Design review of a minibinder against a cAMP-dependent regulatory protein

A tryptophan sits where helices and loops meet at this site on the target, a Pseudomonadota protein annotated as cAMP-dependent protein-catabolite gene activator and regulatory subunit.

Target sequence, possibly a single domain: MSNESAELLTPNLILAQTGFFQDLTARQLERIALLSEVQHCNEGQQVYRVGEPASLVYVLVRGMVRLAVGYGERNASAGNMLRRGEVFGWAALTPSCNLRIATATCLTPCSFLAIDGNGLLGLMEQDHTLGYRLMTQLNRIISGTLTAFAGG

Starting binder, 84 residues: DEEEKDKNLKKKFKIKIELVRKLRLVFYYGYRYSDEEQIEYALEQVKKFLDINKKLDEKEEEKDDEDDGDDDDEEELLELLEKE

A model of the two together, with the target as the first chain:
Amino acid sequence: MSNESAELLTPNLILAQTGFFQDLTARQLERIALLSEVQHCNEGQQVYRVGEPASLVYVLVRGMVRLAVGYGERNASAGNMLRRGEVFGWAALTPSCNLRIATATCLTPCSFLAIDGNGLLGLMEQDHTLGYRLMTQLNRIISGTLTAFAGG
Amino acid sequence: DEEEKDKNLKKKFKIKIELVRKLRLVFYYGYRYSDEEQIEYALEQVKKFLDINKKLDEKEEEKDDEDDGDDDDEEELLELLEKE
């Protein structure tokens, strides 16, 4: 855990340090890790754009990402900044309507844990305790994010 | 029993997925139309869905009132989510 580079961390270690996945068992974390890969992005690059098909859920490991929702003033790009440990890209967990609703842009060099969305949904179908816990956390994050953008 | 608890948890998990889907659709349509009135409608729907989430979570945490009424409550919640 003393490494400064996300390239030296395994998906399992990243998940264990991520609050969204807290309280999961080691077996549950290992299963999610098997669906996961560390990815990198340069300053200025977009992780995804609004309207694109969504297949990956992300955990921000290093760097800063701006999440711009084209809602309210058409572009809330100045609004929501993501920090280390935050989960984003959740449109990948809505299989019948899986288009991105926001654009995610790296404001610094960034590292992510990219998790296969369909795979994660499959784990939730197999383990309903896991599914309920993760979806409860996700609903709170999404509702809070949407309320923050709207309340602005 | 354990099988009944799992079936109940599966229903609640499915409701949570539908809430995520509904929240996404609300914002997707708001984004598409860029209409202040539809954006305000979307925000009202978010508040309604937050209340549904709160009721679902309170019921799971307050096990003292556990009963078979969960099926009726979940059906009503699913109907609300499908009215859109």

All structures and outcomes were computed, with a prediction rather than an assay deciding each verdict. Below, residues numbered 69 or higher belong to the target, and lower ones to the binder unless stated otherwise. The binder's first helix initially ran from the target's His128 past Met135 to Trp90 and Ile101, while its second lay along Asn139 to Ala150. Each mutant was made from, and compared with, the best design so far, called the incumbent.

Val20Ser+Gly30Phe changed a first-helix valine that touched the target's Thr94, Leu138 and Ile142, and a glycine with no steady partner. The predicted effect was inconsequential, and the starting design stayed. Ser20 made a backbone hydrogen bond with Asn139, while Phe30 made one with Arg74 and reached Leu146 and Ala150. Packing gained at one position may have offset packing lost at the other.

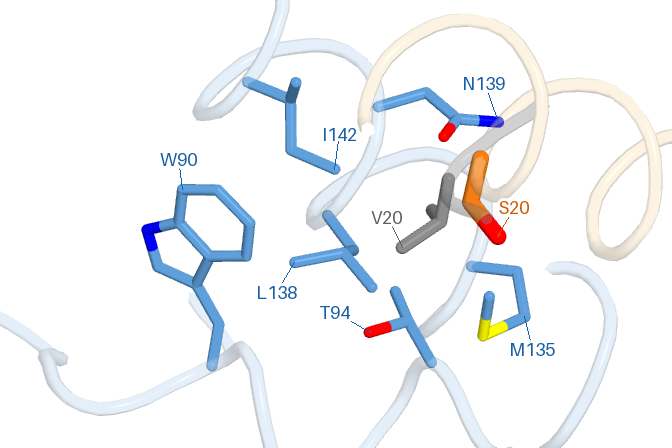
Val20Ser with target Trp90, Thr94, Met135, Leu138, Asn139 and Ile142, showing the old side chain in gray, the new in orange and the target in blue. In every panel, a dashed line is a polar contact in that particular model; the text follows the consensus of the predictions, so the two can differ.

Asp57Pro+Glu60Thr altered the second helix, where Asp57 hydrogen-bonded to the target's Tyr132 and paired with Arg140, and Glu60 rested against Tyr132. Modelled binding held steady, and neither mutation was kept. The binder shifted and neither new residue held a contact, suggesting that the original interactions were dispensable.

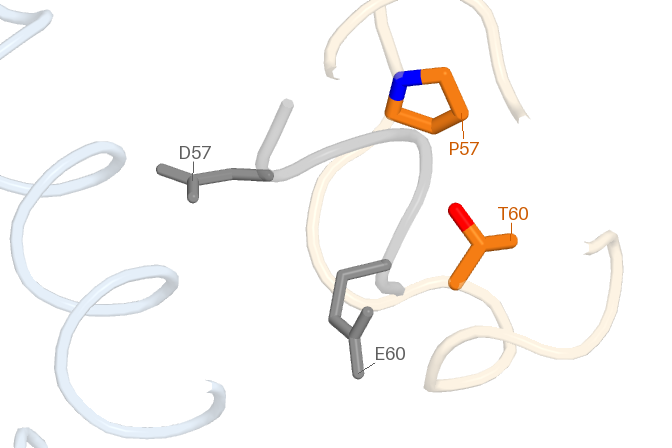
Asp57Pro+Glu60Thr, with the old binder laid onto the new pose and no target residue close enough to draw.

Arg24Ile+Arg32Lys replaced two first-helix arginines. Arg24 lay against the target's Trp90, Thr94, Cys97, Leu99 and Ile101 and bonded to the loop backbone, whereas Arg32 had no stable contact. The mutant ranked above the incumbent as a predicted binder and replaced it. Ile24 gave up the hydrogen bonds and settled against Trp90, Ala91 and Thr94, and Lys32 grazed Tyr71. Removing a charge from a largely nonpolar pocket may have helped, though the mutations were not separated.

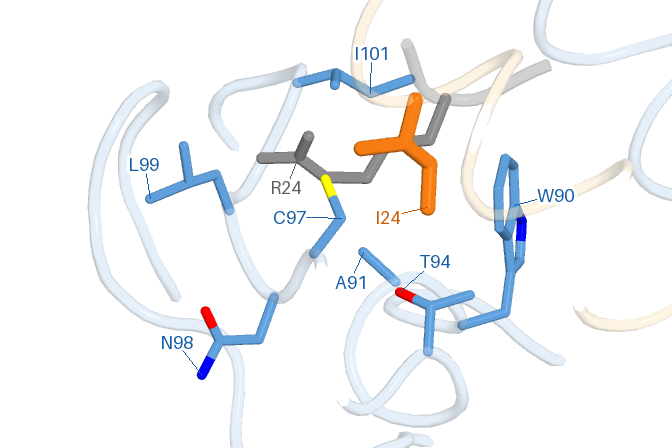
Arg24Ile with target Trp90, Ala91, Thr94, Cys97, Leu99 and Ile101.

Lys14Tyr replaced a first-helix lysine that formed a salt bridge with the target's Glu125. The computed association seemed to hold, and Lys14 stayed. The tyrosine leaned on Glu125 and hydrogen-bonded to it, apparently an even exchange of polar interactions.

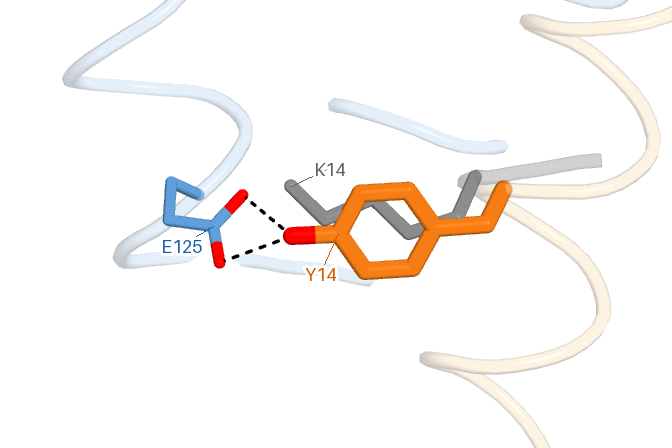
Lys14Tyr beside target Glu125.

Leu9Gly removed a side chain that touched the target's His128, Thr129 and Tyr132 from early in the first helix. Predicted engagement was greatly reduced, and the mutant was dropped. It could not be placed reliably on the target. Glycine offers no side chain for packing and tends to loosen helices, and either could account for the loss.

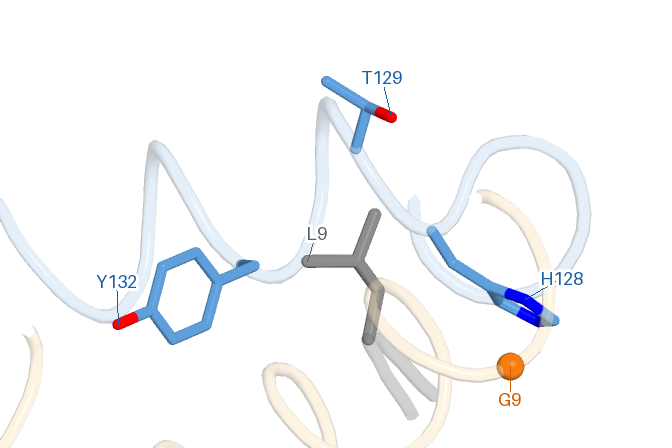
Leu9Gly laid onto the earlier pose, with target His128, Thr129 and Tyr132.

Phe13Tyr+Lys16Met changed neighbors on the first helix. Phe13 sat among the target's Leu121, Met124, Glu125, Gly131 and Met135, and Lys16 lay across Tyr132 and Met135. According to the model, the pair sharply diminished binding, so the incumbent stood. Tyr13 hydrogen-bonded to Glu125 and met His128 but left Leu121, Met16 added Thr136, and the binder's Asp6 lost His128. The hydroxyl may have fitted poorly in a snug pocket, but its effect was not isolated.

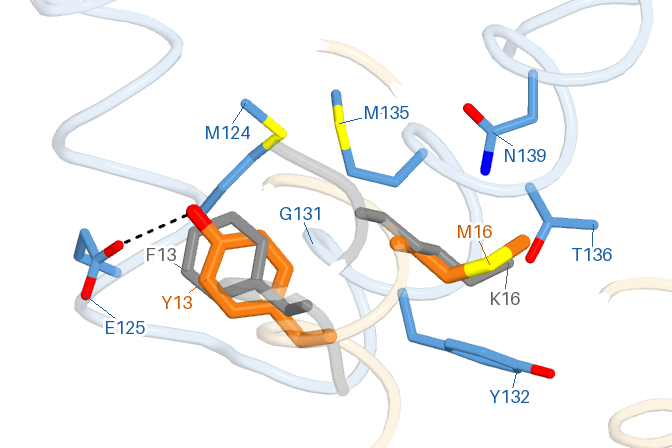
Phe13Tyr+Lys16Met with target Met124, Glu125, Gly131, Tyr132, Met135 and Thr136.

Arg21Tyr+Phe49Leu+Asn53His+Asp57Trp spanned both helices. Arg21 contacted the target loop at Thr94, Ser96 and Cys97, Phe49 touched Ile142, and Asn53 and Asp57 hydrogen-bonded to Asn139 and Tyr132 respectively. The computed verdict was severely detrimental, and nothing was kept. No dependable pose emerged, so contacts could not explain the result, although crowding by the new rings was a possibility.

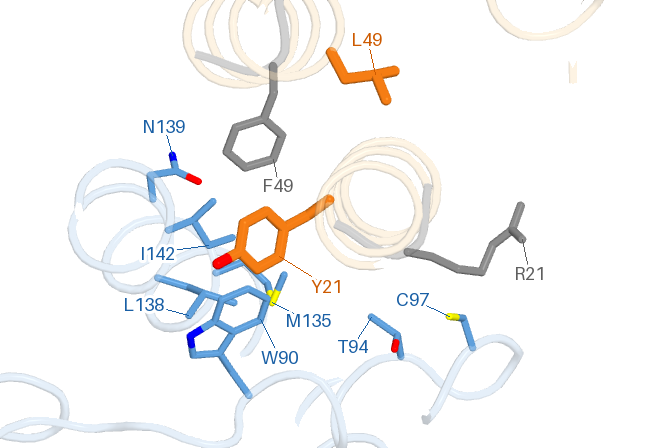
Arg21Tyr+Phe49Leu laid onto the earlier pose, with target Trp90, Thr94, Cys97, Asn139 and Ile142.

Asp6Glu+Lys16Met lengthened the first-helix aspartate bonded to the target's His128 and replaced the lysine on Tyr132 and Met135. Modelled binding dropped steeply, and the pair was discarded. Glu6 kept the hydrogen bond without the packing, and Met16 kept the lysine's partners. Contacts with Tyr71, Trp90 and Ile142 were lost elsewhere, but the small local changes did not explain so large a fall.

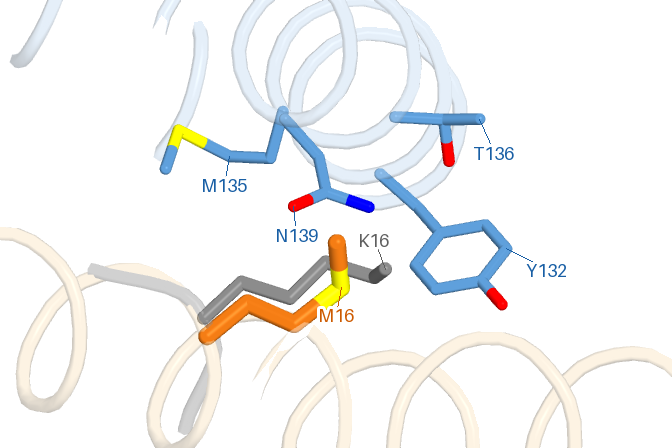
Lys16Met with target Tyr132, Met135, Thr136 and Asn139.

Asp57Lys reversed the charge of the second-helix residue that hydrogen-bonded to the target's Tyr132. As a predicted binder, the mutant ranked far below the incumbent and was set aside. Its position on the target was uncertain. Since proline had been tolerated here in an earlier pair, repulsion from the target's Arg140 seemed a likelier cause than the missing hydrogen bond.

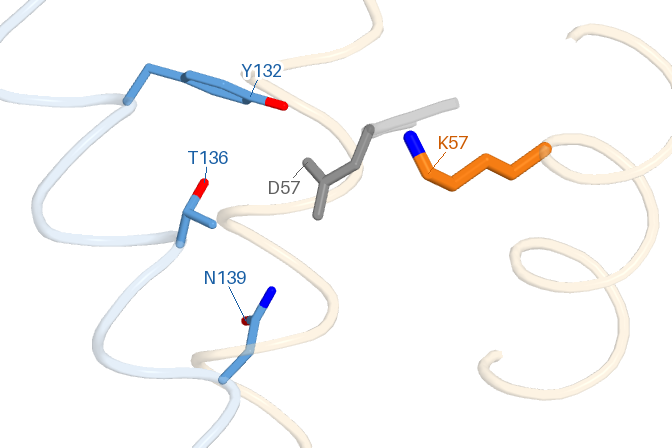
Asp57Lys laid onto the earlier pose, with target Tyr132, Thr136 and Asn139.

Ile17Phe+Leu19Ile+Val20Ala+Arg21Asn reworked the middle of the first helix. Ile17 touched the target's Met135, Leu19 had no regular partner, Val20 met Trp90, Thr94 and Ile142, and Arg21 lay along the Ser96 loop. The computed association seemed to improve, and this became the incumbent. Phe17 spanned Pro95, Leu121 and Met135, and Ile19 reached Asn139. Ala20 touched Leu138 and made a backbone hydrogen bond with Asn139, while Asn21 bonded to the side chain and backbone of Ser96. A larger anchor beside smaller neighbors may have seated the helix better, though no single mutation could be credited.

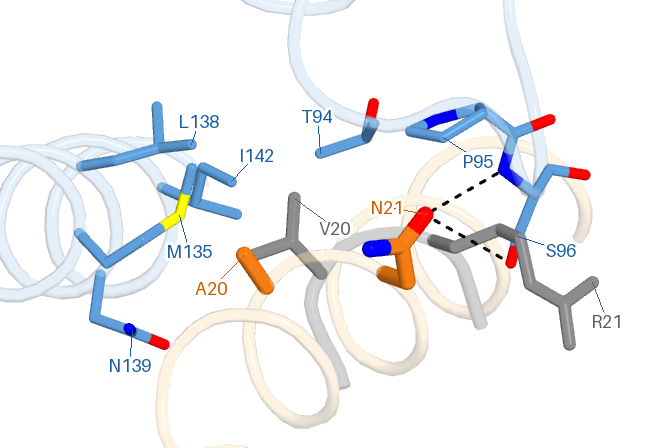
Val20Ala+Arg21Asn with target Thr94, Pro95, Ser96, Leu138, Asn139 and Ile142.

Glu36Tyr changed a second-helix residue that only brushed the target's Arg74. Predicted engagement was comparable to the incumbent's, and Glu36 stayed. The tyrosine found no lasting partner, probably because this position lay at the edge of the interface.

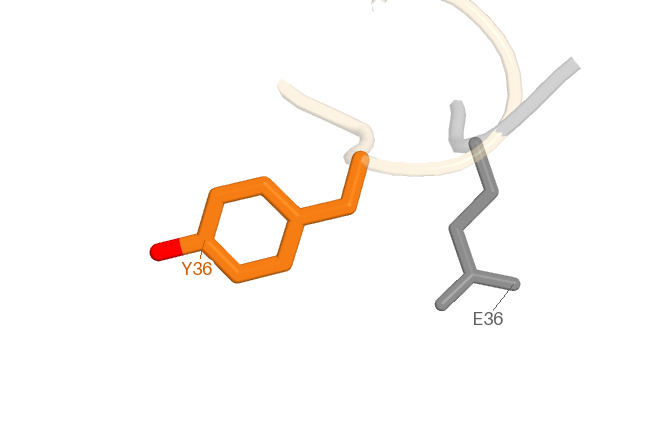
Glu36Tyr, with the old binder laid onto the new pose and no target residue close enough to draw.

Asn21Met+Phe27Glu+Tyr31Met+Leu43Ser replaced the asparagine bonded to the target's Ser96 and a phenylalanine surrounded by Val69, Trp90, Ile101, Thr145, Leu146 and Phe149. Tyr31 had touched the target's Val50, Gly70 and Tyr71, and Leu43 its Ala150. The model indicated diminished binding, so the incumbent remained. Met21 lost the Ser96 bonds, Glu27 retained only Ile101 and Leu146, Met31 met Val69 and Phe149, and Ser43 scarcely reached Ala150. A charge in a hydrophobic patch and the lost loop bonds were both plausible costs.

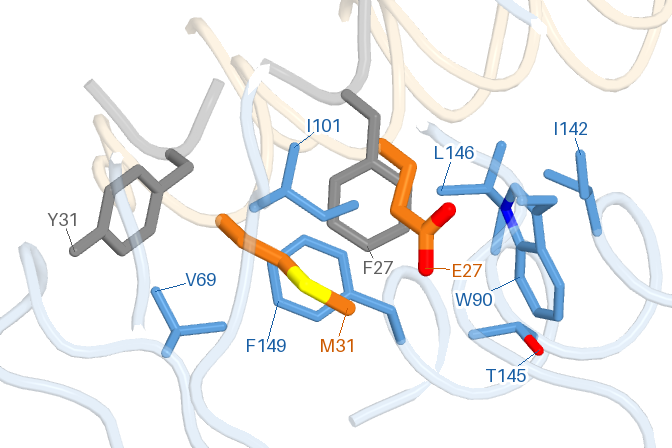
Phe27Glu+Tyr31Met with target Val69, Trp90, Ile101, Leu146 and Phe149.

Phe27Leu+Asn53Ser shrank the same phenylalanine and a second-helix asparagine resting on the target's Asn139. The predicted verdict was neutral, and neither was carried forward. Leu27 kept Trp90, Ile101, Thr145 and Leu146, while Ser53 fell out of contact. A smaller hydrophobic side chain apparently covered enough of the patch.

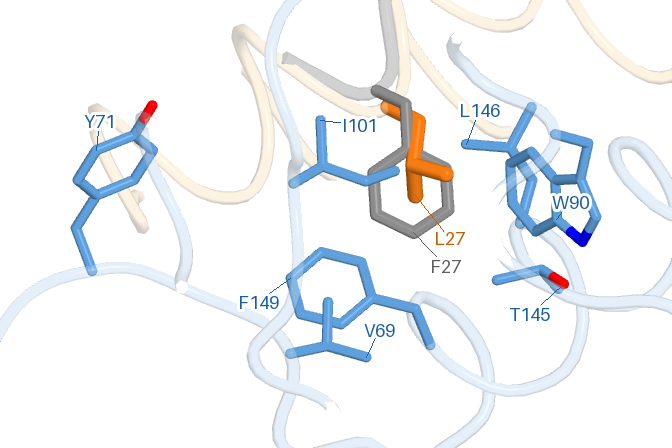
Phe27Leu with target Val69, Trp90, Ile101, Thr145, Leu146 and Phe149.

Leu9His+Asn21Leu+Phe27Thr+Asp57Glu changed the residues facing, respectively, the target's His128 and Thr129, its Ser96 loop, its Leu146 patch and its Tyr132. Binding fell in the model, and the set was dropped. His9 kept the leucine's partners and bonded to Thr129, but Leu21 touched only Thr94. Thr27 met Ile101 and made a backbone hydrogen bond with Tyr71, and Glu57 skimmed Arg140. Lost Ser96 bonds and thinner hydrophobic cover again offered likely reasons.

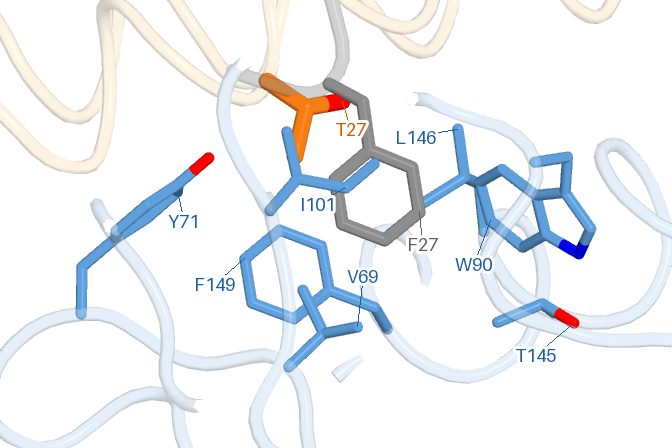
Phe27Thr with target Val69, Tyr71, Trp90, Ile101, Leu146 and Phe149.

Ile24His+Tyr31Val replaced the isoleucine against the target's Trp90, Thr94 and Cys97, and the tyrosine against its Val50, Gly70 and Tyr71. The mutant ranked above the incumbent in predicted binding and succeeded it. His24 hydrogen-bonded to Trp90 and the backbone of Cys97 and Leu99 while fitting against Ala91, Thr94 and Ile101. Val31 reached Ile101 and Phe149. Histidine seemed to combine the original arginine's loop bonds with isoleucine's compactness, though valine may have shared the credit.

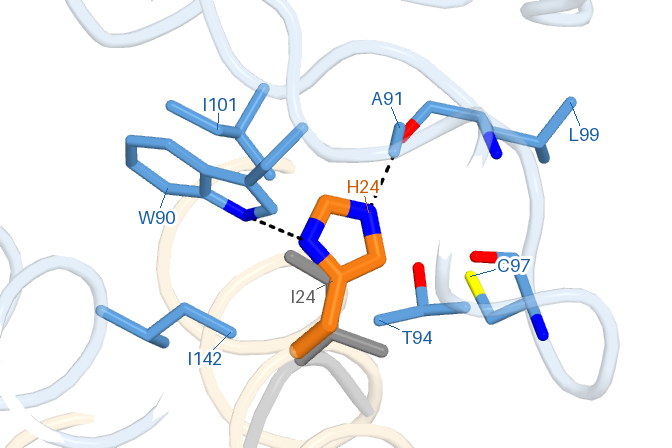
Ile24His with target Trp90, Ala91, Thr94, Cys97, Leu99 and Ile101.

Lys16Met, now alone, replaced a lysine that lay on the target's Tyr132, Met135 and Thr136 and made a backbone hydrogen bond with Asn139. The modelled association seemed to improve, and the mutation was kept. Methionine preserved all those contacts, probably suiting the aromatic and sulfur-bearing surface better without a charge. The earlier losses involving Lys16Met therefore likely arose from its companion mutations or from the different background.

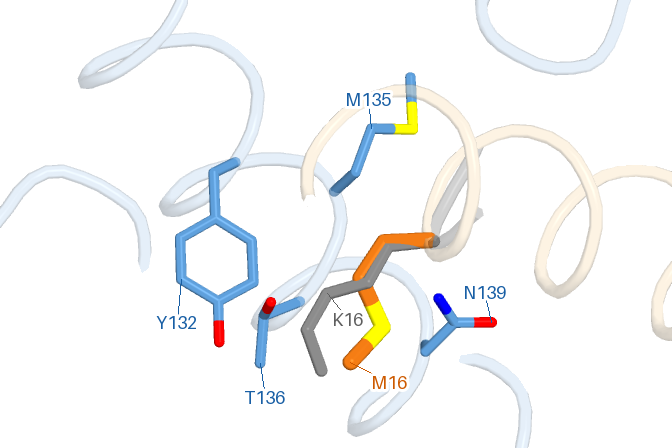
Lys16Met with target Tyr132, Met135, Thr136 and Asn139.

Leu9Glu+Asn53Met changed the leucine on the target's His128 and Thr129, and an asparagine now only loosely touching Thr136 and Arg140. Predicted engagement was reduced, and the incumbent stayed. Glu9 remained against His128 and hydrogen-bonded to Thr129, while Met53 settled on Thr136. These contacts gave no clear reason for the decline.

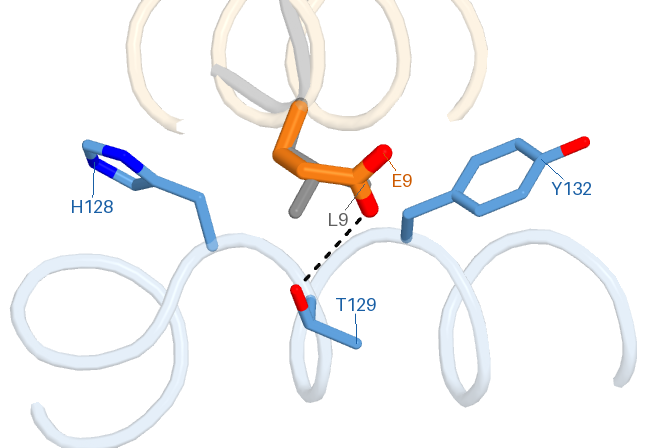
Leu9Glu with target His128, Thr129 and Tyr132.

Asn53Met by itself replaced that asparagine near the target's Thr136 and Arg140. By the model's account it likely diminished binding, and it was not kept. Met53 again lay against Thr136, so added packing did not ensure a gain. This partly polar edge may suit a small polar residue, and the preceding loss could not be pinned on Leu9Glu.

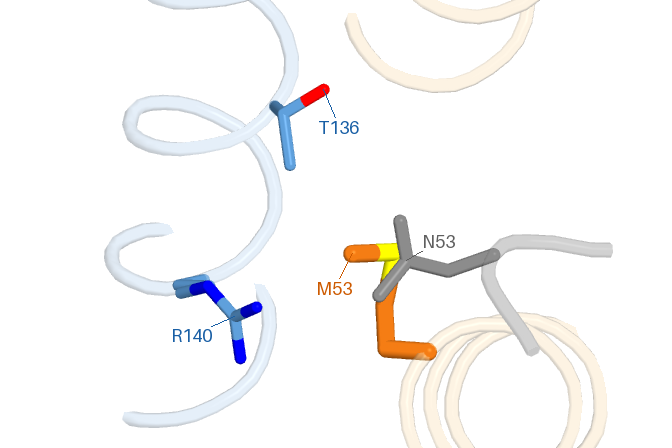
Asn53Met with target Thr136 and Arg140.

The best design overall carried Lys16Met+Ile17Phe+Leu19Ile+Val20Ala+Arg21Asn+Arg24His+Tyr31Val+Arg32Lys. It ranked far above the start in predicted binding, with a confidently modelled interface.

Final sequence: DEEEKDKNLKKKFKIMFEIANKLHLVFYYGVKYSDEEQIEYALEQVKKFLDINKKLDEKEEEKDDEDDGDDDDEEELLELLEKE

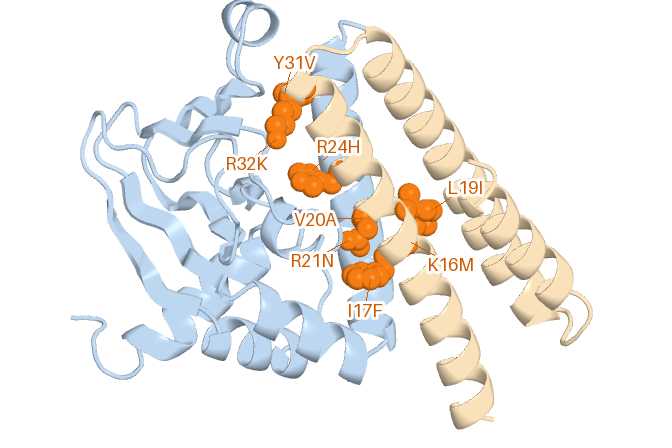
The final complex, with the target in pale blue, the binder in pale orange and side chains that differ from the start as orange spheres.

The predictions favored an interface carried by the binder's first helix, hydrophobic toward both ends and polar where it met the target loop. At one end, Leu9, Phe13, Met16 and Phe17 covered the target's surface from Leu121 to Thr136. In the middle, the preferred combination was a small Ala20 against Leu138, Asn21 bonding to Ser96, and His24 bonding to Trp90 and the loop backbone. At the other end, phenylalanine or leucine at 27 suited the patch around Ile101 and Leu146, with Val31 alongside. Most of these preferences came from grouped mutations, and only Met16 was isolated as a gain.

The second helix supported this with nonpolar residues around the target's Leu146, while binder positions 14 and 36 accepted tyrosine without benefit. The predictions argued directly against glycine at 9, lysine at 57 and methionine at 53. With less certainty, because each came with other mutations, they disfavored glutamate at 6, tyrosine at 13, hydrophobic residues at 21, and charged or small polar residues at 27.